A surface that mixes exposed hydrophobic side chains with acidic and basic ones poses a double problem for an antibody, which must cover the nonpolar groups closely while leaving each charge with a partner or with water. The site studied here was such a surface, formed by loops, strands and short helical stretches of PTS glucose transporter subunit IIA from a Scrofimicrobium species. The binder was an antibody Fv. All structures and all changes in binding described here came from computation, and none from experiment.

Target sequence, possibly a single domain of the protein: MSRDFILEAPVRGTVSPLAQVPDRAFADEMLGPGIALDPTDTGTVTVGAPAAGLIRTIHPHAFVLQVSPKLAALVHLGIDTYRAGADQFKMLIEPGRYVNRMEPIIEWNIDRTVESKFAPWVVVTILGFHTDEMSLTPAVEYGDRVCPGQQILQLHCDQD

Starting Fv: VH: EVKLEESGGGLVQPGGSMKLSCVASGFKISLTPMNWVRQSPEKGLDWVAEIDVPELDIVTHYAESVKGRFTISRDDSKNSVYLQMNNLRPEDTGIYYCTPGRNSFGYWGQGTLVTVSA VL: DVVMTQTPLSLPVSLGDQASISCRSSQSLVSKNGENMLHWFLQKPGQSPKLLIYKASNRHSGVPERFSGSGSGTDFTLKISRVEAEDLGVYFCSQTLKRPYTFGGGTKLEIK

Computed backbone of the complex, before any changes:
Amino acid sequence: MSRDFILEAPVRGTVSPLAQVPDRAFADEMLGPGIALDPTDTGTVTVGAPAAGLIRTIHPHAFVLQVSPKLAALVHLGIDTYRAGADQFKMLIEPGRYVNRMEPIIEWNIDRTVESKFAPWVVVTILGFHTDEMSLTPAVEYGDRVCPGQQILQLHCDQD
Amino acid sequence: EVKLEESGGGLVQPGGSMKLSCVASGFKISLTPMNWVRQSPEKGLDWVAEIDVPELDIVTHYAESVKGRFTISRDDSKNSVYLQMNNLRPEDTGIYYCTPGRNSFGYWGQGTLVTVSA
Amino acid sequence: DVVMTQTPLSLPVSLGDQASISCRSSQSLVSKNGENMLHWFLQKPGQSPKLLIYKASNRHSGVPERFSGSGSGTDFTLKISRVEAEDLGVYFCSQTLKRPYTFGGGTKLEIK
């Protein structure tokens, strides 16, 4: 039986291909396929869950949301931001919690990230993706502006 | 900079055992599928095994020629992948590489030589 | 298993020549997303393989523009527009659509 998963924009931003991200692991899709957002908000924003699921891991700058036993979404806030000061991020959820779509996960001061000379790209990458069994289709075009909760990716699995 | 360093190869008798290691830097293997690929003059490049990520149900896959004899594993705290090779045969002789990802084999280490000879 | 067949096995050239290498697969390499999961590598003497072209036609970072890939489905071609000395070595194709992932037998590019 085939299954579809819809992923929504965790922040407001402009849609970009992963290839434009200044990080080889993301740009080369070593972790998996996905999409990038160039945030358009300033100040502190709330980063929402792109789907319903289980928070497997969470760090100030990133979280992994498991949507099925074999699939998860990685949401990564900025590039090299594991080096950023803790005052830029506030985690709102403990690992092991089940969350609903767009439930607040991290509060992020984007201005502090940019002032500290980190690129503020938001990466949404699919973990567990298999090209033989699945397809990932953007629900938006590159260059589109999206709002939090807007559909950005559709994952189709031929069977489970 | 993405870098991979394989080690643990050497000379072994048929029927013997050996464990290979691969240390990665420049990325976290905990989020990346990892592969072993080997190369010999007689058979060329030959995929051996794959291990998926621990954030999901870990799934391993093996080439039919090594299934039941080889075991791929990972230690994310050491950013390392291993290949335990048992009941080695002369046709297992070759240079063994680890390589990240499923999309393409984009990065390769220098390899480690395994020689299985009586 | 997907069988990958490369031709020719050896390709003698003069520097500055155009070179063309073929790879054929026993099954279509088109993914559910419509991408050709076919990749090209160069292995220079004494070195490990290095990716040149991924998904049939995309140059990997740092690969010179004289390398180009084309083809779809089951038939693929790597072209070198003007061979330089640094291009000598063995070229491999591979597929990552289906396990077991498989490789072509290689094409040795060498000086006449």
């Amino acid at each position: 039986m085939s299954r579809d998963f819809i992923l929504e924009a965790p922040v407001r931003g402009t849609v970009s291909p992963l290839a434009q991200v200044p990080d080889r692991a993301f740009a080369d899709e070593m972790l998996g396929p996905g999409i990038a957002l160039d945030p358009t908000d300033t100040g502190t924003v709330t980063v929402g869950a792109p789907a319903a699921g289980l928070i497997r891991t969470i760090h100030p700058h990133a979280f992994v949301l498991q949507v099925s036993p074999k699939l998860a979404a990685l949401v990564h806030l900025g590039i090299d931001t594991y080096r950023a000061g803790a005052d830029q991020f506030k985690m709102l959820i403990e690992p092991g919690r089940y969350v609903n779509r767009m439930e607040p996960i991290i509060e992020w001061n984007i201005d502090r990230t940019v002032e500290s000379k980190f690129a503020p790209w938001v990466v949404v990458t699919i973990l567990g993706f298999h090209t033989d069994e699945m397809s990932l289709t953007p629900a938006v075009e590159y260059g589109d502006r999206v709002c939090p909760g807007q559909q950005i990716l559709q994952l189709h699995c031929d069977q489970d | 900079e993405v870098k991979l360093e394989e080690s643990g190869g050497g000379l072994v008798q048929p029927g013997g055992s050996m464990k290979l290691s691969c240390v990665a830097s420049g990325f976290k293997i905990s989020l990346t599928p990892m592969n072993w690929v080997r190369q010999s003059p007689e058979k060329g490049l030959d995929w051996v095994a794959e291990i998926d990520v621990p954030e999901l149900d870990i799934v391993t896959h093996y080439a039919e020629s090594v299934k039941g004899r080889f075991t791929i594993s990972r230690d994310d705290s050491k950013n390392s992948v291993y290949l335990q090779m048992n009941n080695l045969r002369p046709e297992d002789t070759g240079i063994y590489y680890c390589t990240p990802g499923r999309n393409s084999f984009g990065y390769w280490g220098q390899g480690t030589l395994v020689t299985v000879s009586a | 298993d997907v069988v990958m067949t490369q031709t020719p096995l050896s390709l003698p050239v003069s520097l500055g020549d155009q070179a063309s290498i073929s790879c054929r697969s026993s099954q279509s390499l088109v993914s559910k997303n419509g991408e050709n999961m076919l990749h090209w590598f160069l292995q220079k003497p004494g070195q490990s393989p290095k990716l040149l072209i991924y998904k049939a036609s995309n140059r990997h970072s740092g690969v010179p523009e004289r390398f180009s890939g084309s083809g779809s489905g089951t038939d693929f071609t790597l072209k070198i527009s003007r061979v330089e000395a640094e291009d000598l070595g063995v070229y491999f194709c591979s597929q990552t659509l289906k396990r077991p992932y498989t490789f072509g037998g290689g094409t040795k590019l060498e000086i006449k």

Binder residues carry the prefix H: (heavy chain) or L: (light chain), and target residues carry none. Numbering runs sequentially along each chain and follows no antibody scheme. Each swap was made on the template, meaning the best design so far, and was compared with it.

In the starting model, the heavy chain gathered nonpolar side chains around Met30 and Leu31, while its CDR-H2 loop lay near Arg56 and residues Lys70 to Ala72. The light chain mainly faced the stretch from His130 to Leu136.

The first step was L:K98D in CDR-L3, where the lysine had rested against Asp132. The modelled interaction got weaker, and the template was retained. The new aspartate sat close to Asp132, so a plausible pairing of opposite charges had given way to two neighbouring carboxylates, which probably repelled each other.

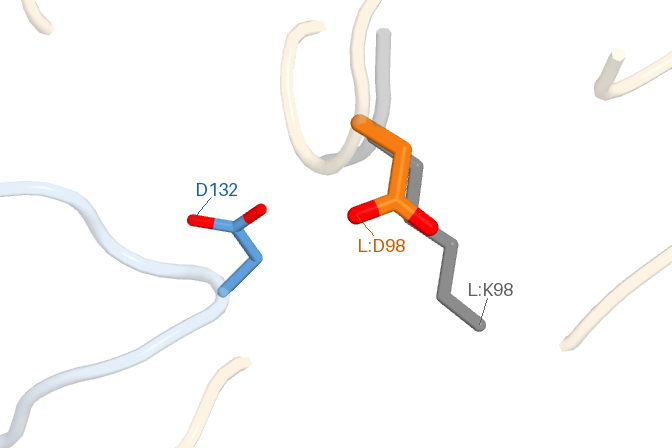
L:K98D beside Asp132, with the old side chain in gray, the new one in orange and target residues in blue. In every panel, a dashed line is a polar contact in that particular model; only those that persist from model to model count as bonds in the text.

Step 2 introduced H:L56P in CDR-H2, replacing a leucine that lay against Lys70, Leu71 and Ala72. This was predicted to diminish binding and was not kept. Proline only grazed Arg56, Gln66 and Pro69, and the backbone hydrogen bond from H:Glu55 to Arg56 disappeared, although H:Leu31 reached Leu74. The ring probably both lacked leucine's reach and constrained the loop.

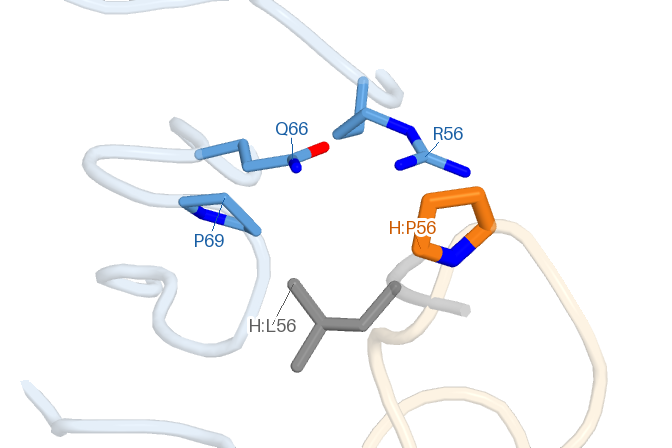
H:L56P near Arg56, Gln66 and Pro69, with the old binder laid onto the new pose.

In step 3, H:N103G removed a CDR-H3 asparagine that had only brushed Glu29. Predicted binding was essentially unchanged, so the asparagine stayed. Glycine made no consistent contact, and a backbone hydrogen bond appeared between L:Leu97 and Thr131. The asparagine side chain had apparently contributed little in this template.

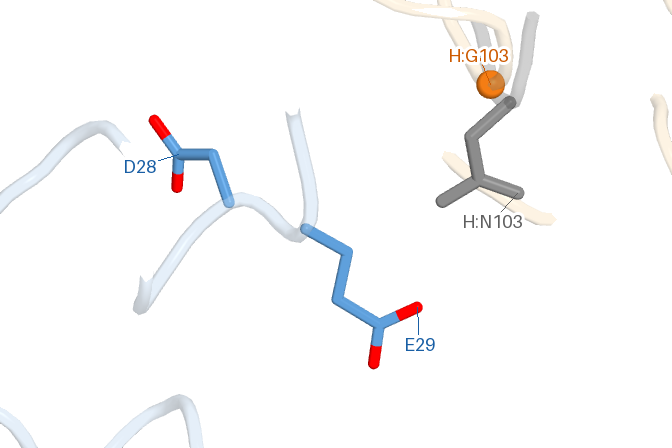
H:N103G with Asp28 and Glu29.

Step 4, H:Y107D, replaced a CDR-H3 tyrosine that hydrogen-bonded to Asp28 and leaned on Met30. The swap was predicted to be harmful and was discarded. Aspartate formed a salt bridge with Arg24, and the L:Leu97 backbone again bonded to Thr131, but both tyrosine contacts were lost and H:Val2 left Met30. In this template, the ion pair seemingly did not make up for the reduced cover over the methionine.

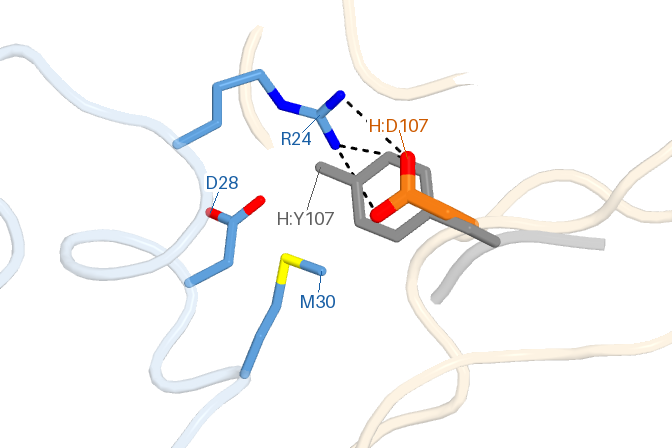
H:Y107D among Arg24, Asp28 and Met30.

Step 5 tested L:L97H in CDR-L3, where leucine had made only glancing contact with Thr131 and Asp132. The modelled interaction got stronger, and this design became the template. Histidine fitted against both residues and hydrogen-bonded to Thr131. A flat ring with polar nitrogens probably suited this polar loop better than an aliphatic chain. Elsewhere, H:Leu31 engaged Leu74, H:Val53 engaged Leu127 and H:Glu55 settled against Arg56, while H:Val2 withdrew from Met30 and L:Lys32 from Asp132, so some of the benefit may have been indirect.

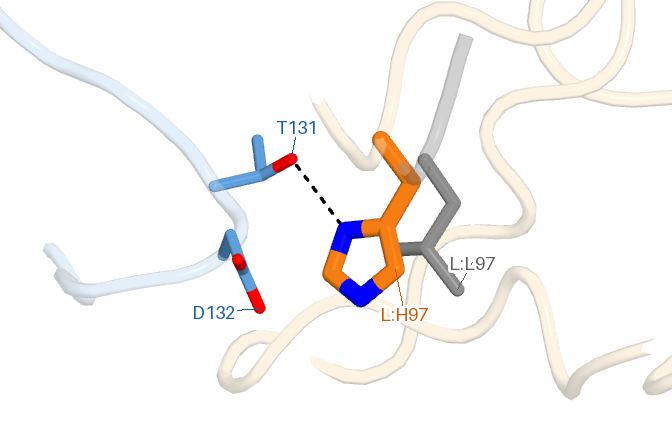
L:L97H next to Thr131 and Asp132.

For step 6, H:K28A shortened a CDR-H1 lysine that lay against Tyr82. The predicted effect was negligible, and the template stood. Alanine had no lasting contact with the target, which suggested that the contact with Tyr82 was worth little.

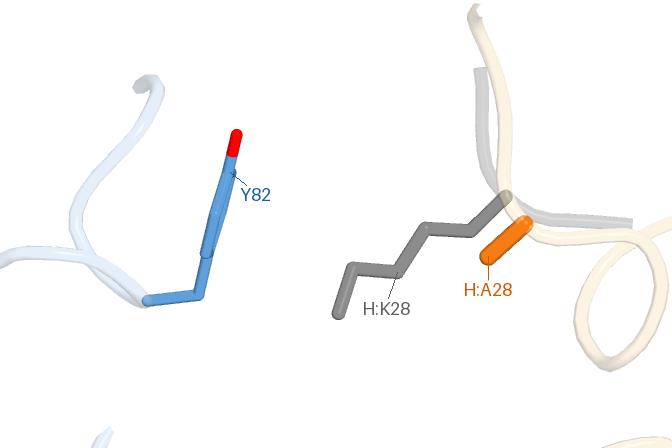
H:K28A and Tyr82.

Step 7, H:S30H, changed a CDR-H1 serine that had no regular partner on the target. It was predicted to be harmless but brought no gain, and it was set aside. The histidine merely skimmed His59, presumably too loosely for its added surface to matter.

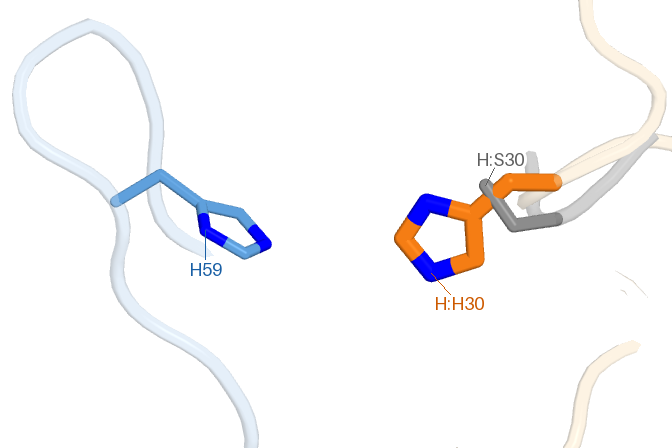
H:S30H in the vicinity of His59.

In step 8, L:S61Q lengthened a CDR-L2 serine at the fringe of Arg24. The modelled interaction got neither stronger nor weaker, and serine was retained. Glutamine hydrogen-bonded to Arg24, while H:Thr32 exchanged its packing on Met30 for a hydrogen bond to that residue's backbone. A bond between flexible polar side chains may simply have replaced equally good bonds to water.

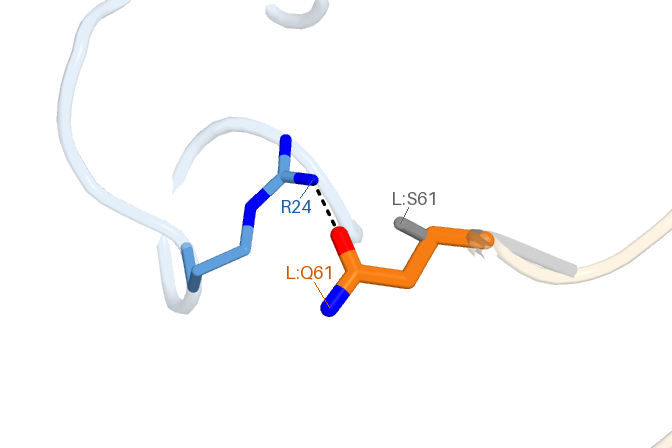
L:S61Q alongside Arg24.

Step 9 was H:P33I, at a CDR-H1 proline in faint contact with Met30 and Leu31. It was predicted to diminish binding sharply and was rejected. Isoleucine packed against Gly128, and new contacts joined H:Val2 to Met30, H:Leu56 to Ala72 and L:Arg99 to His130. However, H:Pro54 lost its backbone hydrogen bond to Arg56, and H:Asp57 lost both its salt bridge with Arg56 and its hydrogen bond to Gln66. The bulky, β-branched side chain may have shifted CDR-H2 away from these polar partners.

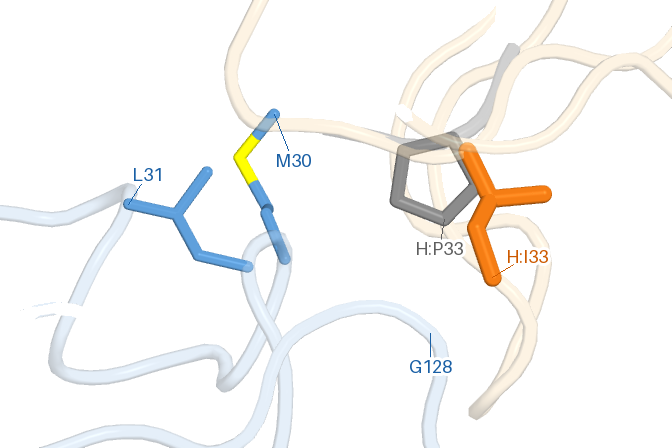
H:P33I with Met30, Leu31 and Gly128.

Step 10 altered the preceding residue with H:T32I, where threonine had rested on Met30. This swap was predicted to boost binding and was carried forward alongside L:L97H. Isoleucine touched Leu31 as well as Met30, and H:Leu31 gained Val64, although the H:Glu55 backbone gave up a hydrogen bond to Gln66. Exchanging a hydroxyl for an ethyl group preserved the branching and probably covered the hydrophobic pair more completely.

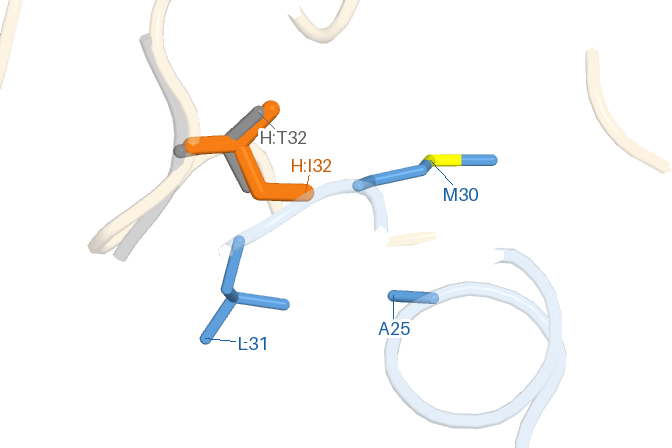
H:T32I with Ala25, Met30 and Leu31.

In step 11, H:Y107W enlarged the aromatic residue that bonded to Asp28 and lay on Met30. Modelled binding held about level, and tyrosine remained in the template. Tryptophan kept the Met30 contact and added packing against Arg24, but it made no hydrogen bond to Asp28, and H:Arg102 drew away from Gly128. These gains and losses appeared to cancel.

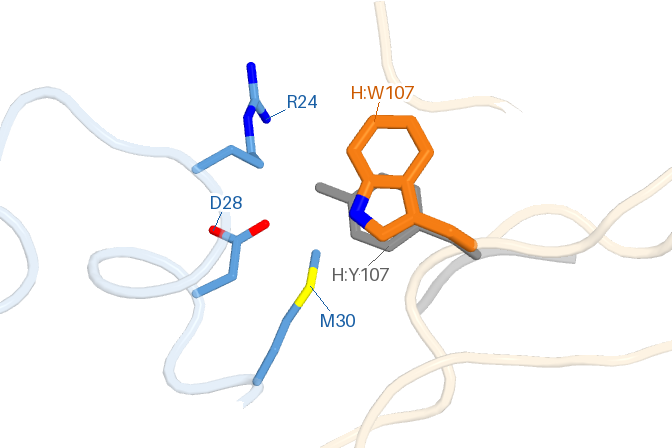
H:Y107W with Arg24, Asp28 and Met30.

Step 12, H:P33E, returned to the proline at the edge of Met30 and Leu31. The swap was predicted to be harmless, though not helpful, and was not adopted. Glutamate just reached Met30, while H:Leu31 lost Val64 and H:Arg102 ceased packing against Gly128 and Phe129. Proline itself was therefore dispensable, at least in this template. The earlier penalty more likely reflected the shape of isoleucine, since glutamate is slimmer near the backbone and can bend aside.

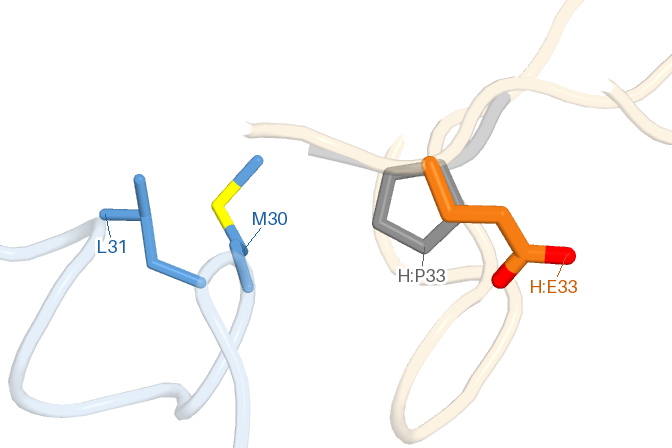
H:P33E close to Met30 and Leu31.

Step 13 applied H:F27N to a CDR-H1 phenylalanine that abutted Met30. No appreciable change in binding was predicted, and the template was unaltered. Asparagine left Met30 and made only slight contact with Ala25. The ring may have been redundant because H:Ile32 and H:Tyr107 also covered the methionine.

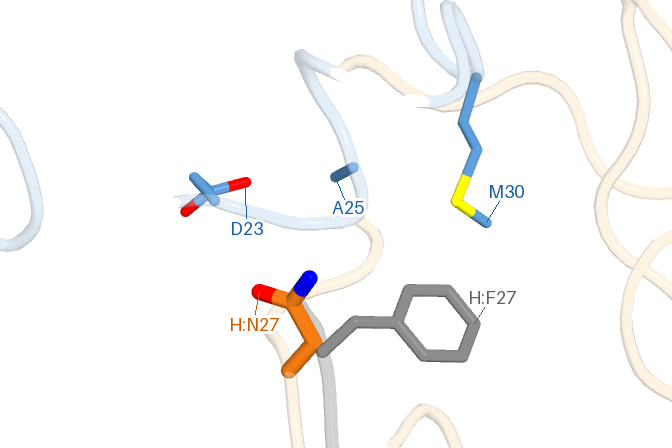
H:F27N with Asp23, Ala25 and Met30.

In step 14, L:H97D replaced the histidine that hydrogen-bonded to Thr131 and packed against it and Asp132. The modelled interaction weakened, so histidine was kept. Aspartate stayed at the margins of His130, Thr131 and Asp132. H:Leu31 lost Val64, H:Val53 lost Leu127 and H:Pro54 lost its backbone bond to Arg56, while H:Leu56 gained Arg56 and L:Lys32 regained Asp132. Like leucine, aspartate did not reproduce the ring's close fit and hydrogen bond, and its charge was probably unwelcome near Asp132.

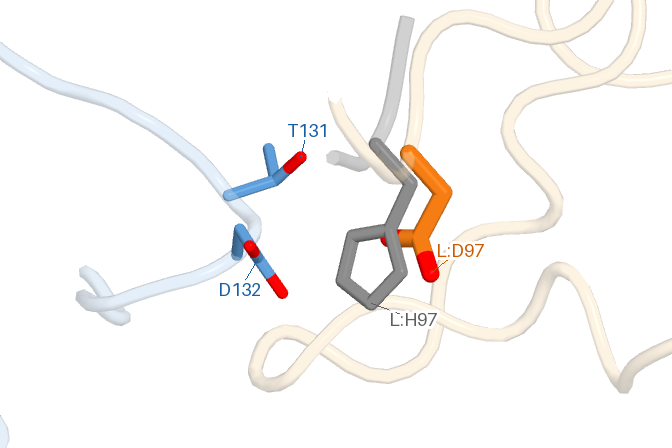
L:H97D beside Thr131 and Asp132.

Step 15 repeated H:Y107D on the template now bearing L:L97H/H:T32I, in which the tyrosine still engaged Asp28 and Met30. This time the swap was predicted to be roughly neutral, and it was not carried forward. Aspartate again paired with Arg24, but no other contact was lost elsewhere. H:Ile32 may have made the tyrosine's cover of Met30 less necessary, although the two templates differed at L:97 as well. The earlier penalty thus seemed to depend on context.

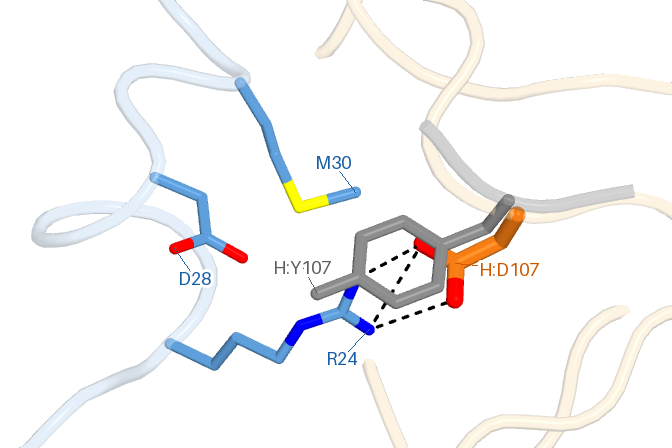
H:Y107D on the later template, with Arg24, Asp28 and Met30.

Step 16, H:L31I, substituted an isomer for the CDR-H1 leucine nestled among the target's Leu31, Val64, Leu74 and Leu127. A harmful effect was predicted, and leucine was retained. Of those partners, isoleucine held only Leu31. The H:Glu55 backbone recovered its bond to Gln66, while H:Arg102 lost Gly128. With size and hydrophobicity nearly equal, the likely cause was shape: leucine branches farther from the backbone and so could spread its methyl groups deeper in the cluster.

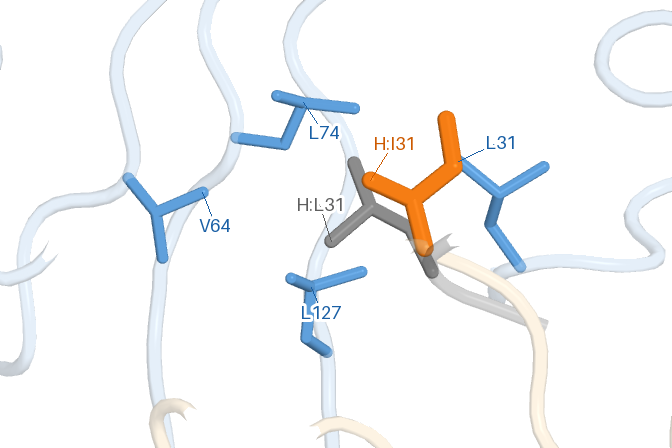
H:L31I facing Leu31, Val64, Leu74 and Leu127.

In step 17, H:V53I added one carbon to a CDR-H2 valine that rested on Leu127. The swap was predicted to be helpful and was incorporated into the template. Isoleucine kept the same partner, H:Leu56 joined it on Leu127, H:Val2 returned to Met30, and H:Arg102 hydrogen-bonded to His130. H:Glu55 lost its packing against Arg56 and its contacts with Thr57. Fuller nonpolar packing around Leu127 plausibly outweighed those losses.

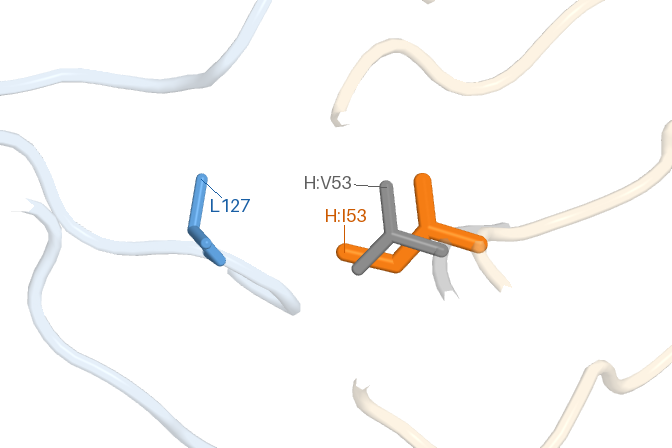
H:V53I against Leu127.

The best design overall carried L:L97H/H:T32I/H:V53I. Its predicted binding was far stronger than that of the starting Fv, and its interface was modelled with confidence.

Final Fv: VH: EVKLEESGGGLVQPGGSMKLSCVASGFKISLIPMNWVRQSPEKGLDWVAEIDIPELDIVTHYAESVKGRFTISRDDSKNSVYLQMNNLRPEDTGIYYCTPGRNSFGYWGQGTLVTVSA VL: DVVMTQTPLSLPVSLGDQASISCRSSQSLVSKNGENMLHWFLQKPGQSPKLLIYKASNRHSGVPERFSGSGSGTDFTLKISRVEAEDLGVYFCSQTHKRPYTFGGGTKLEIK

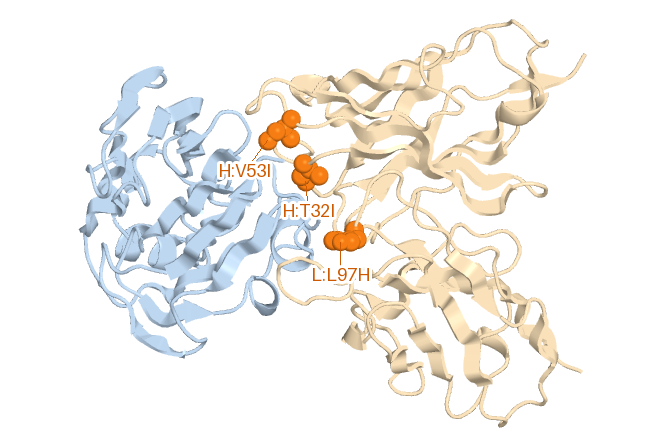
The whole final complex, with the target in pale blue, the binder in pale orange and side chains that differ from the start as orange spheres.

Overall, the predictions favored well-fitted aliphatic side chains over the target's hydrophobic residues: isoleucine at H:32 on Met30 and Leu31, leucine at H:31 reaching Val64, Leu74 and Leu127, isoleucine at H:53 on Leu127, and leucine at H:56 against Lys70, Leu71 and Leu127. At Thr131 and Asp132 they favored a hydrogen-bonding ring, histidine, at L:97, and lysine over aspartate at L:98. Salt bridges from H:Asp57 to Arg56, L:Lys55 to Glu29 and L:Lys32 to Asp158 completed the modelled interface, though none was tested by a direct swap. Positions H:27, H:28, H:30, H:103 and L:61 tolerated the changes tried, and an aromatic residue at H:107 was the safer choice, although its importance varied with the template. The predictions argued against carboxylates near Asp132, proline at H:56, and isoleucine at H:31 or, above all, at H:33.